Target, the metal-binding domain-containing protein of the mycothiol-dependent maleylpyruvate isomerase family from Mycobacteriaceae: MTITADIAAERAALAASLLAAGASAPTGCGDWTALDLASHLVAEERLGGLTTFIARSLAVRGVAVAGPPTLVDNAIRLERRQGFAALVNRLRLPVPRLLLRPRVAPLALFEYWTHHDELTRATGSAHAVPATLSTVVPLLPHHQRNKLPAAVRVTVATADNTIRCSAGPLSAAEVTVCGSTENLVR

Starting design, a 66-residue minibinder: MSEIIREIPLGEKYPGLRAFLAREPGKAVVIVVEFDEAKEPPDDNFAEVVAIGLRELARFEEEERQ

A model of the two together, with the target as the first chain:
Amino acid sequence: MTITADIAAERAALAASLLAAGASAPTGCGDWTALDLASHLVAEERLGGLTTFIARSLAVRGVAVAGPPTLVDNAIRLERRQGFAALVNRLRLPVPRLLLRPRVAPLALFEYWTHHDELTRATGSAHAVPATLSTVVPLLPHHQRNKLPAAVRVTVATADNTIRCSAGPLSAAEVTVCGSTENLVR
Amino acid sequence: MSEIIREIPLGEKYPGLRAFLAREPGKAVVIVVEFDEAKEPPDDNFAEVVAIGLRELARFEEEERQ
């Protein structure tokens, strides 16, 4: 399976899960209903996608990005006006090509999979693990380190030890996180 | 290759996680956090778990100097 195929499948499965849950259903993504989550996803795709994903990519790599949250919020408000069915149908269309670029694709998979995982946990549904989810693992040390003091080195390792990635100063105290790919991403 | 020195007590607040002090040959002691695949993972509390681990590491290093 390619990451392109996994992104398309995850986005389609997320759309189906949203439809099954119904617009008012809680999603486990904070206080968002399924309507809110659908609006968020479509707004990110429409708002240039790449700009939003680039900002998150930089934040995951430890670069502070002062983006105004109100632009995202306003875009979400505009997308809500289309209605839940229209938003879900938008998510069934082909994945925007910009999200499939090699440098962006792991972030796109991360976004769709983690929100879908939160939703399926909130609804008690099973959630499949894409074959290429492991491409997200190298992003995780930077992502987790953003939450920690600068004097910590974070290493993330899959349980079968096939992937091991680190971020942070070599001289710092080291924290290693081990688990299945899906738990590491969670 | 890592040898577990001791388990760091996380209590009931972090039911899906276990943490340890471990040592790889030729390296300093590290904090290892593992998911308990049999339990639902906790909410995102990574920073709190790391803080607990850093305190236990400091305690262990103090013990080693004696």
């Amino acid at each position: 399976m390619t990451i392109t195929a996994d992104i398309a499948a995850e986005r389609a499965a997320l759309a189906a899960s949203l439809l099954a849950a119904g617009a008012s259903a809680p999603t486990g993504c904070g206080d968002w209903t399924a309507l809110d989550l659908a609006s968020h996803l479509v707004a990110e795709e429409r708002l240039g996608g790449l700009t939003t994903f680039i900002a998150r990519s930089l934040a995951v790599r430890g670069v502070a990005v002062a983006g105004p949250p109100t632009l995202v919020d306003n875009a979400i408000r505009l997308e809500r006006r289309q209605g839940f069915a229209a938003l879900v149908n938008r998510l069934r269309l082909p994945v925007p090509r910009l999200l499939l670029r090699p440098r962006v694709a792991p972030l796109a998979l991360f976004e769709y999979w983690t929100h879908h995982d939160e939703l399926t946990r909130a609804t008690g549904s099973a959630h499949a693990v894409p074959a290429t989810l492991s491409t997200v693992v190298p992003l995780l040390p930077h992502h987790q380190r953003n939450k920690l003091p600068a004097a910590v080195r974070v290493t993330v390792a899959t349980a079968d030890n096939t992937i091991r990635c680190s971020a942070g100063p070599l001289s710092a105290a080291e924290v290693t996180v081990c688990g299945s790919t899906e738990n590491l991403v969670r | 290759m890592s040898e577990i020195i001791r388990e760091i007590p996380l209590g009931e607040k972090y039911p899906g996680l276990r943490a340890f002090l471990a040592r790889e040959p030729g390296k300093a002691v590290v904090i290892v956090v593992e998911f308990d695949e049999a339990k639902e993972p906790p909410d995102d509390n990574f920073a709190e778990v790391v803080a607990i681990g850093l305190r236990e590491l400091a305690r262990f290093e103090e013990e080693e100097r004696q």

The site centred on the exposed edge of a target strand, E174 to G179. The binder's third strand paired with it through backbone hydrogen bonds from I31, V33 and F35. Alongside, the binder's first helix laid F46 and V50 against a largely nonpolar patch that included target L148, V175 and V177, while acidic loop residues reached target R121, K147 and S180.

All structures and outcomes described here came from computation, and none was measured at the bench. Each step mutated the template, meaning the best design so far, and was compared with it.

Step 1 made N45→T at a loop residue just before the helix, with no steady hold on the target. The variant was predicted to bind more weakly and was dropped. The model could not place it reliably. Lost contacts did not explain this, though asparagine may have helped shape the start of the helix.

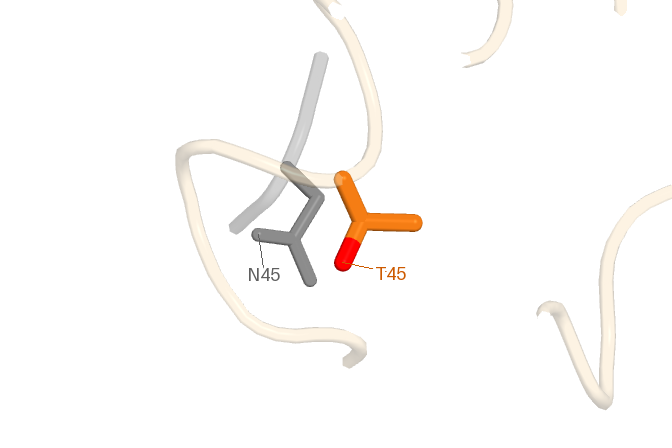
N45→T, with no target residue near enough to draw; close-ups show old side chains in gray, new ones in orange and target residues in blue. Only one of the repeated predictions is pictured each time, with dashes for its possible hydrogen bonds; only those that persist from model to model count as bonds in the text.

Step 2 tried A47→S in the helix, where alanine grazed target K147 and L148. Predicted binding stayed about level, and the template was unchanged. Serine brushed the same residues, so its hydroxyl apparently added little.

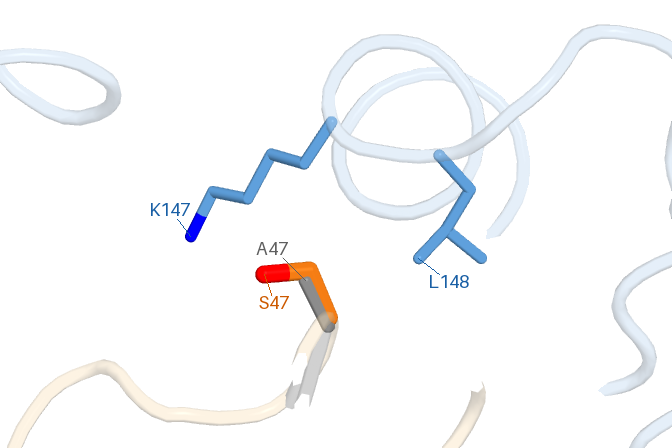
A47→S beside target K147 and L148.

In step 3, E34→R reversed the charge of a strand residue that lay just within reach of target C178. The model saw no real difference, and the mutation was not kept. Arginine was equally peripheral, suggesting that charge mattered little here.

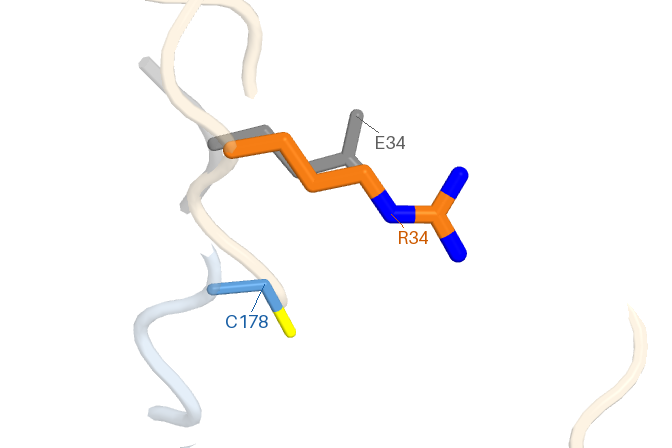
E34→R near target C178.

Step 4 combined F35→Y with A47→S. F35 had bonded to the backbone of target C178 and rested against G179, N183 and L184, while A47 skimmed K147 and L148. The pair brought a predicted gain and became the template. Y35 kept the backbone bond and the packing on N183 and L184, and touched V177 in place of G179. S47 remained marginal. Since serine alone had been neutral, tyrosine was the likelier cause, perhaps because its ring and hydroxyl suited a partly polar surface.

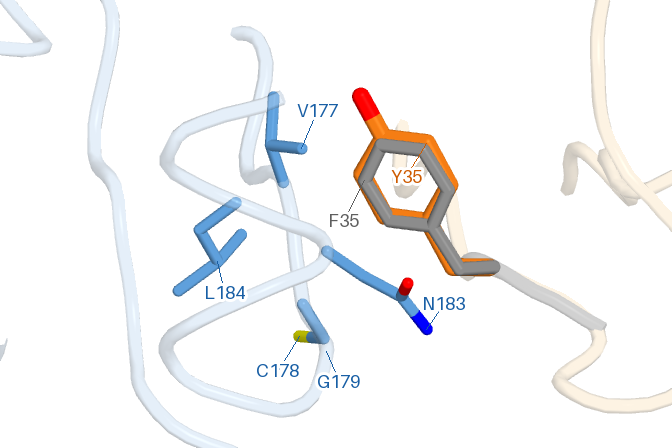
F35→Y among target V177, C178, G179, N183 and L184.

Step 5 paired the reversion Y35→F with L57→F. Y35 had packed against target V177, N183 and L184, and L57, farther along the helix, only grazed A173. This design was less likely to bind, by the model, and was set aside. F35 traded V177 for G179 again, and F57 made no more of A173 than leucine had. Binder E24 gained a salt bridge to target R164, evidently not enough to compensate. Either mutation could have been responsible.

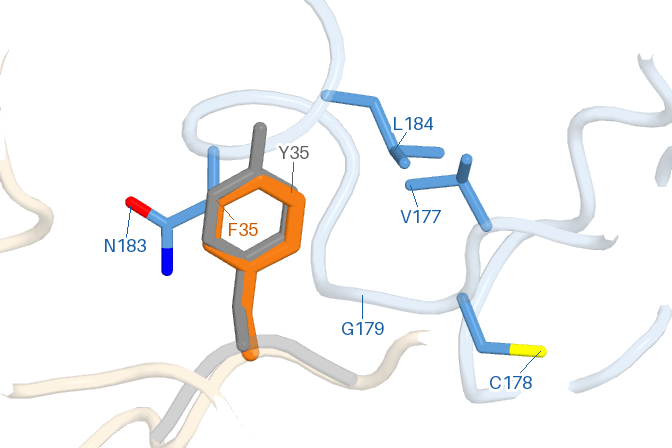
Y35→F with target V177, C178, G179, N183 and L184.

Step 6 made L57→A alone, shortening the side chain that brushed target A173. The result was a predicted loss, so leucine stayed. Alanine had no lasting contact with the target. Leucine's light touch may have mattered, or its bulk may have supported the binder's own fold.

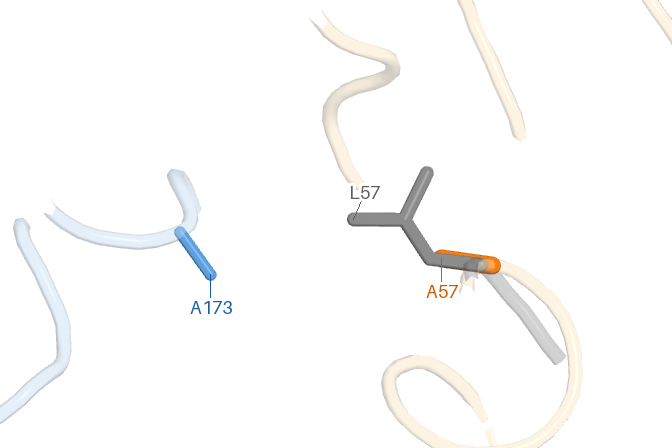
L57→A opposite target A173.

Step 7 introduced E37→S, E40→M, D43→S and V50→F. In the binder's loop, E37 had lightly touched target S180 and N183, E40 had formed a salt bridge with R121, and D43 had skirted R121. V50 had sat against L148 and V175. The variant was predicted to bind far more weakly and was discarded. No dependable complex emerged. Removing the acidic groups or forcing a ring into valine's space could each have contributed.

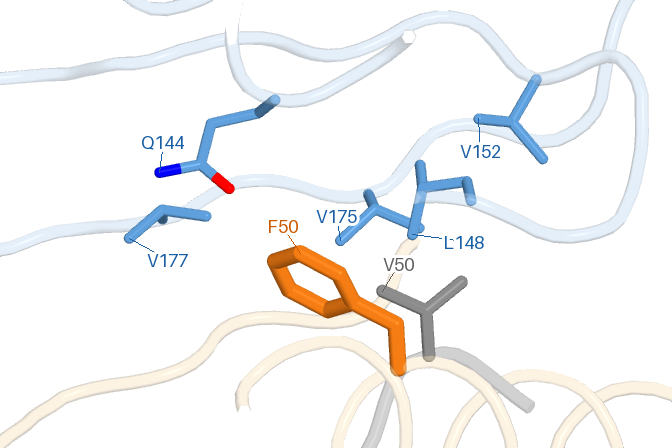
V50→F amid target Q144, L148, V152, V175 and V177.

Step 8 tested E40→R, replacing the salt-bridge partner of target R121. Predicted binding was essentially unchanged, and the template kept glutamate. R40 formed a salt bridge and a backbone hydrogen bond with target D117 and lay along R121, but its charge came close to the like charges of R121 and R186. The new attraction and repulsion plausibly offset each other.

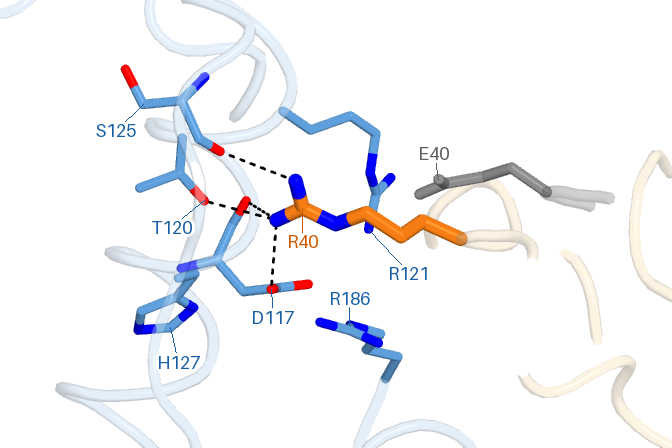
E40→R near target D117, R121 and R186.

In step 9, L57→V altered the helix residue at the fringe of target A173. The model predicted weaker binding, and the mutation was rejected. Like alanine, valine made no steady contact. Both were shorter than leucine, which suggested that the position needed reach as well as nonpolar character.

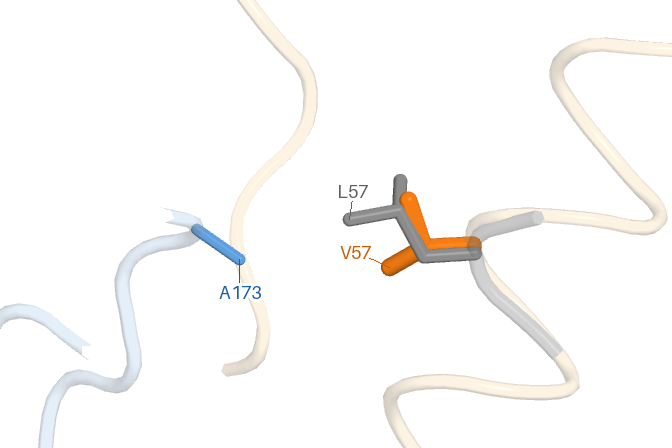
L57→V opposite target A173.

Step 10 joined E37→Q to V50→I. E37 had been loosely in touch with target S180 and N183, and V50 had nestled against L148 and V175. A predicted loss followed, and neither was kept. Q37 grazed the same residues plus target A159, and I50 retained valine's partners. The contacts offered little explanation, leaving the lost charge and the added bulk as possibilities.

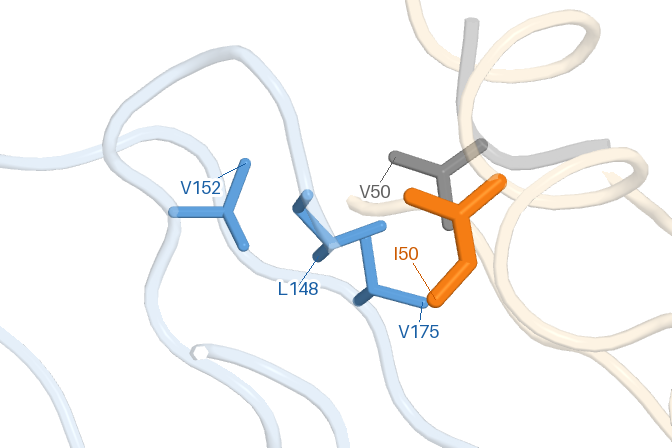
V50→I beside target L148, V152 and V175.

Step 11 made E34→A, E37→V, F46→E and L54→I. F46 had packed against target Q144, L148, V175 and V177. The others had only glancing contacts: E34 with C178, E37 with S180 and N183, and L54 with V152 and A173. By the model, this variant was much less likely to bind, and it went no further. Its position on the target was uncertain. Putting a carboxylate into a nonpolar patch in place of a ring was the most obvious suspect, though it was not tested alone.

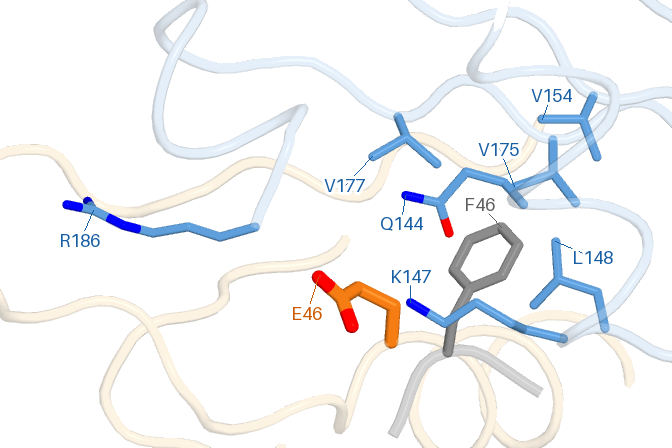
F46→E facing target Q144, L148, V175, V177 and their neighbours.

Step 12 combined V33→P and L57→V. V33 had made backbone hydrogen bonds with target T176 and C178, and L57 had just reached A173. The predicted loss was large, and the template stood. The model found no convincing way to dock the variant. Proline lacks the amide hydrogen needed for strand pairing, which probably compounded the cost already seen for V57 alone.

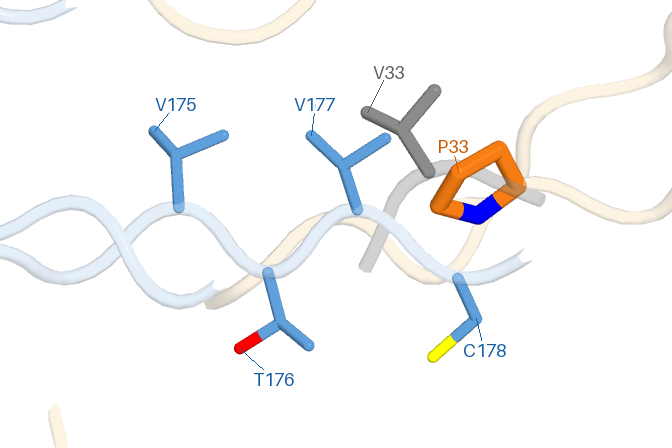
V33→P against the target strand from V175 to C178.

Step 13 made V49→S at a helix position with no steady target contact. The variant was predicted to bind more tightly and became the template. The binder shifted, bringing S49 against target V177. Binder K27 gained a salt bridge with target E174, although like charges also drew together, binder E24 with target E174 and binder K27 with target R153. Binder F46 and V50 came off target L148, and I31 off V175. The smaller side chain may have let the helix settle more comfortably against the target strand.

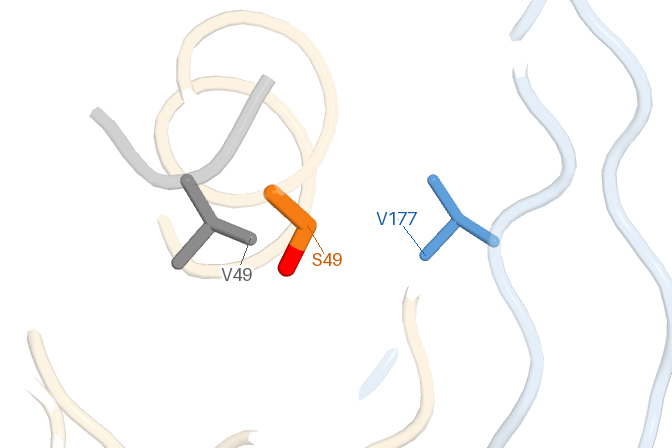
V49→S beside target V177, with the old binder laid onto the new pose.

Step 14 introduced A28→P, E34→R, D43→N and E56→L. Neither A28, in the loop before the pairing strand, nor E56, in the helix, had held the target. E34 had grazed target C178, and D43 by then formed a salt bridge with R121. Together they gave a predicted gain, and all were carried forward.

P28 packed against target A172 and A173. R34 stayed peripheral, N43 only brushed R121, and L56 made no steady contact. Binder E37 now lay against target G179, and L54 against V175. The like-charge pairs involving binder E24 and K27 disappeared, as did K27's salt bridge. Proline may have stiffened the loop while covering a small nonpolar surface, but no single mutation could be credited.

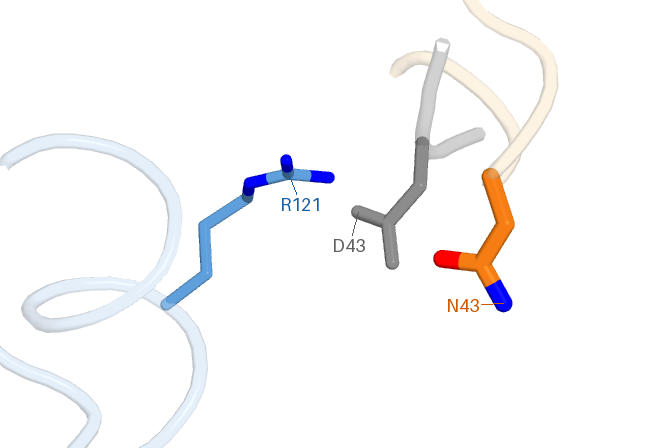
D43→N near target R121.

Step 15 made V30→S, I31→K, V33→G and E37→A. V30 had leaned on target E174, while I31 and V33 had bonded to the backbone of E174, T176 and C178. E37 had packed against G179 and S180 and hydrogen bonded to S180 and N183. Much weaker binding was predicted, and the set was abandoned. The model could not settle on a bound arrangement. Losing β-branched residues probably destabilised the pairing strand, and alanine could not supply glutamate's side-chain hydrogen bonds.

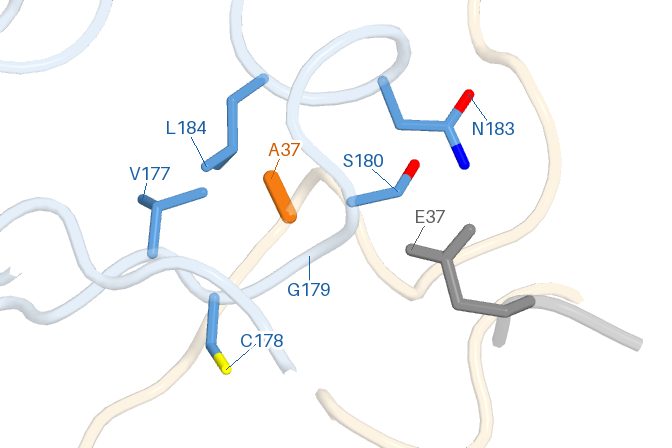
E37→A near target G179, S180 and N183, with the variant laid onto the earlier design's pose.

Step 16 tried V29→I at a loop residue bonded to the backbone of target E174. Predicted binding hardly moved, so valine remained. I29 kept the bond, as expected for a main-chain interaction. New packing between binder L57 and target V152 brought no evident benefit.

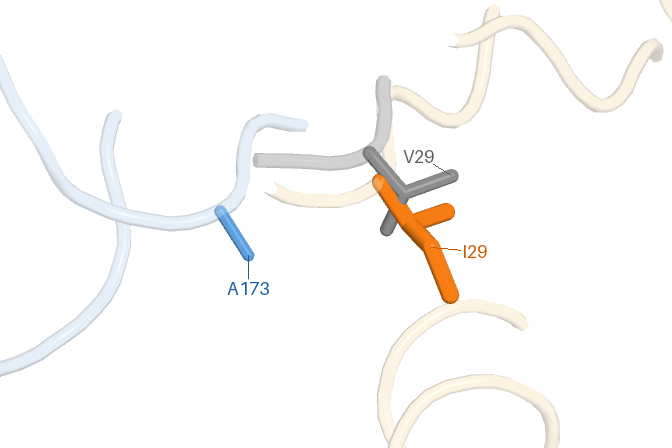
V29→I near target A173.

Step 17 combined P28→W, V32→L, S49→I and L57→W. P28 had covered target A172 and A173, V32 had skimmed T176, S49 had rested on V177, and L57 by then packed against A173. The outcome was a large predicted loss, and the template was retained.

The binder moved. W28 found no steady partner, I49 still touched target V177, and W57 packed on A173 and hydrogen bonded to the backbone of E174. Binder V29, V30 and I31 lost their contacts with target E174, while L32 bonded to the backbone of T176 and C178, suggesting a slip in strand register. The charged contacts of binder E24 and K27 from step 13 returned. The added bulk may have displaced the strand, though no one mutation could be blamed.

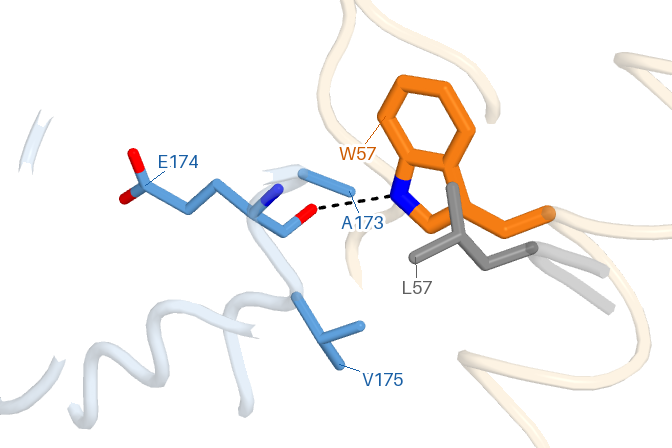
L57→W beside target A173, E174 and V175.

The best design was the one from step 14, carrying A28→P, E34→R, F35→Y, D43→N, A47→S, V49→S and E56→L. It was predicted to bind far more tightly than the start, with a confidently modelled interface.

Final design: MSEIIREIPLGEKYPGLRAFLAREPGKPVVIVVRYDEAKEPPNDNFSESVAIGLRLLARFEEEERQ

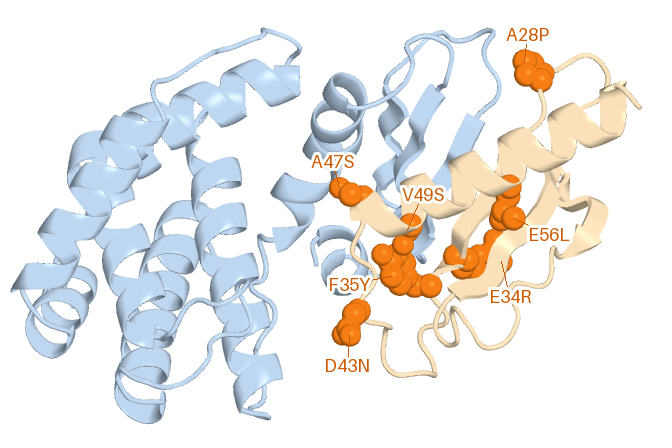
The final complex, with the target in pale blue, the binder in pale orange and side chains that differ from the start as orange spheres.

For this target, the predictions favored a binder strand paired in register with target E174, T176 and C178, through the backbone of binder positions 29, 31, 33 and 35. The best design kept valine and isoleucine along that strand, with proline at 28 over target A172 and A173. At the other end, it placed tyrosine at 35 against target V177, G179, N183 and L184, and glutamate at 37 to hydrogen bond with S180 and N183.

On the helix, the favored arrangement put aromatic F46 against target L140, Q144, V156 and V177, compact V50 against V154, L54 against V152 and V175, and L57 against A173. Position 49, facing target V177, did better with a small serine than with valine, and S47 ended up hydrogen bonded to target Q144. Charge reversal was tolerated at binder positions 34 and 40.

The predictions argued against shortening L57 or putting threonine at 45. On the less direct evidence of combined mutations, they also disfavored proline or glycine within the pairing strand, a charge at 46, the loss of E37, and bulkier side chains at 28, 49, 50 and 57.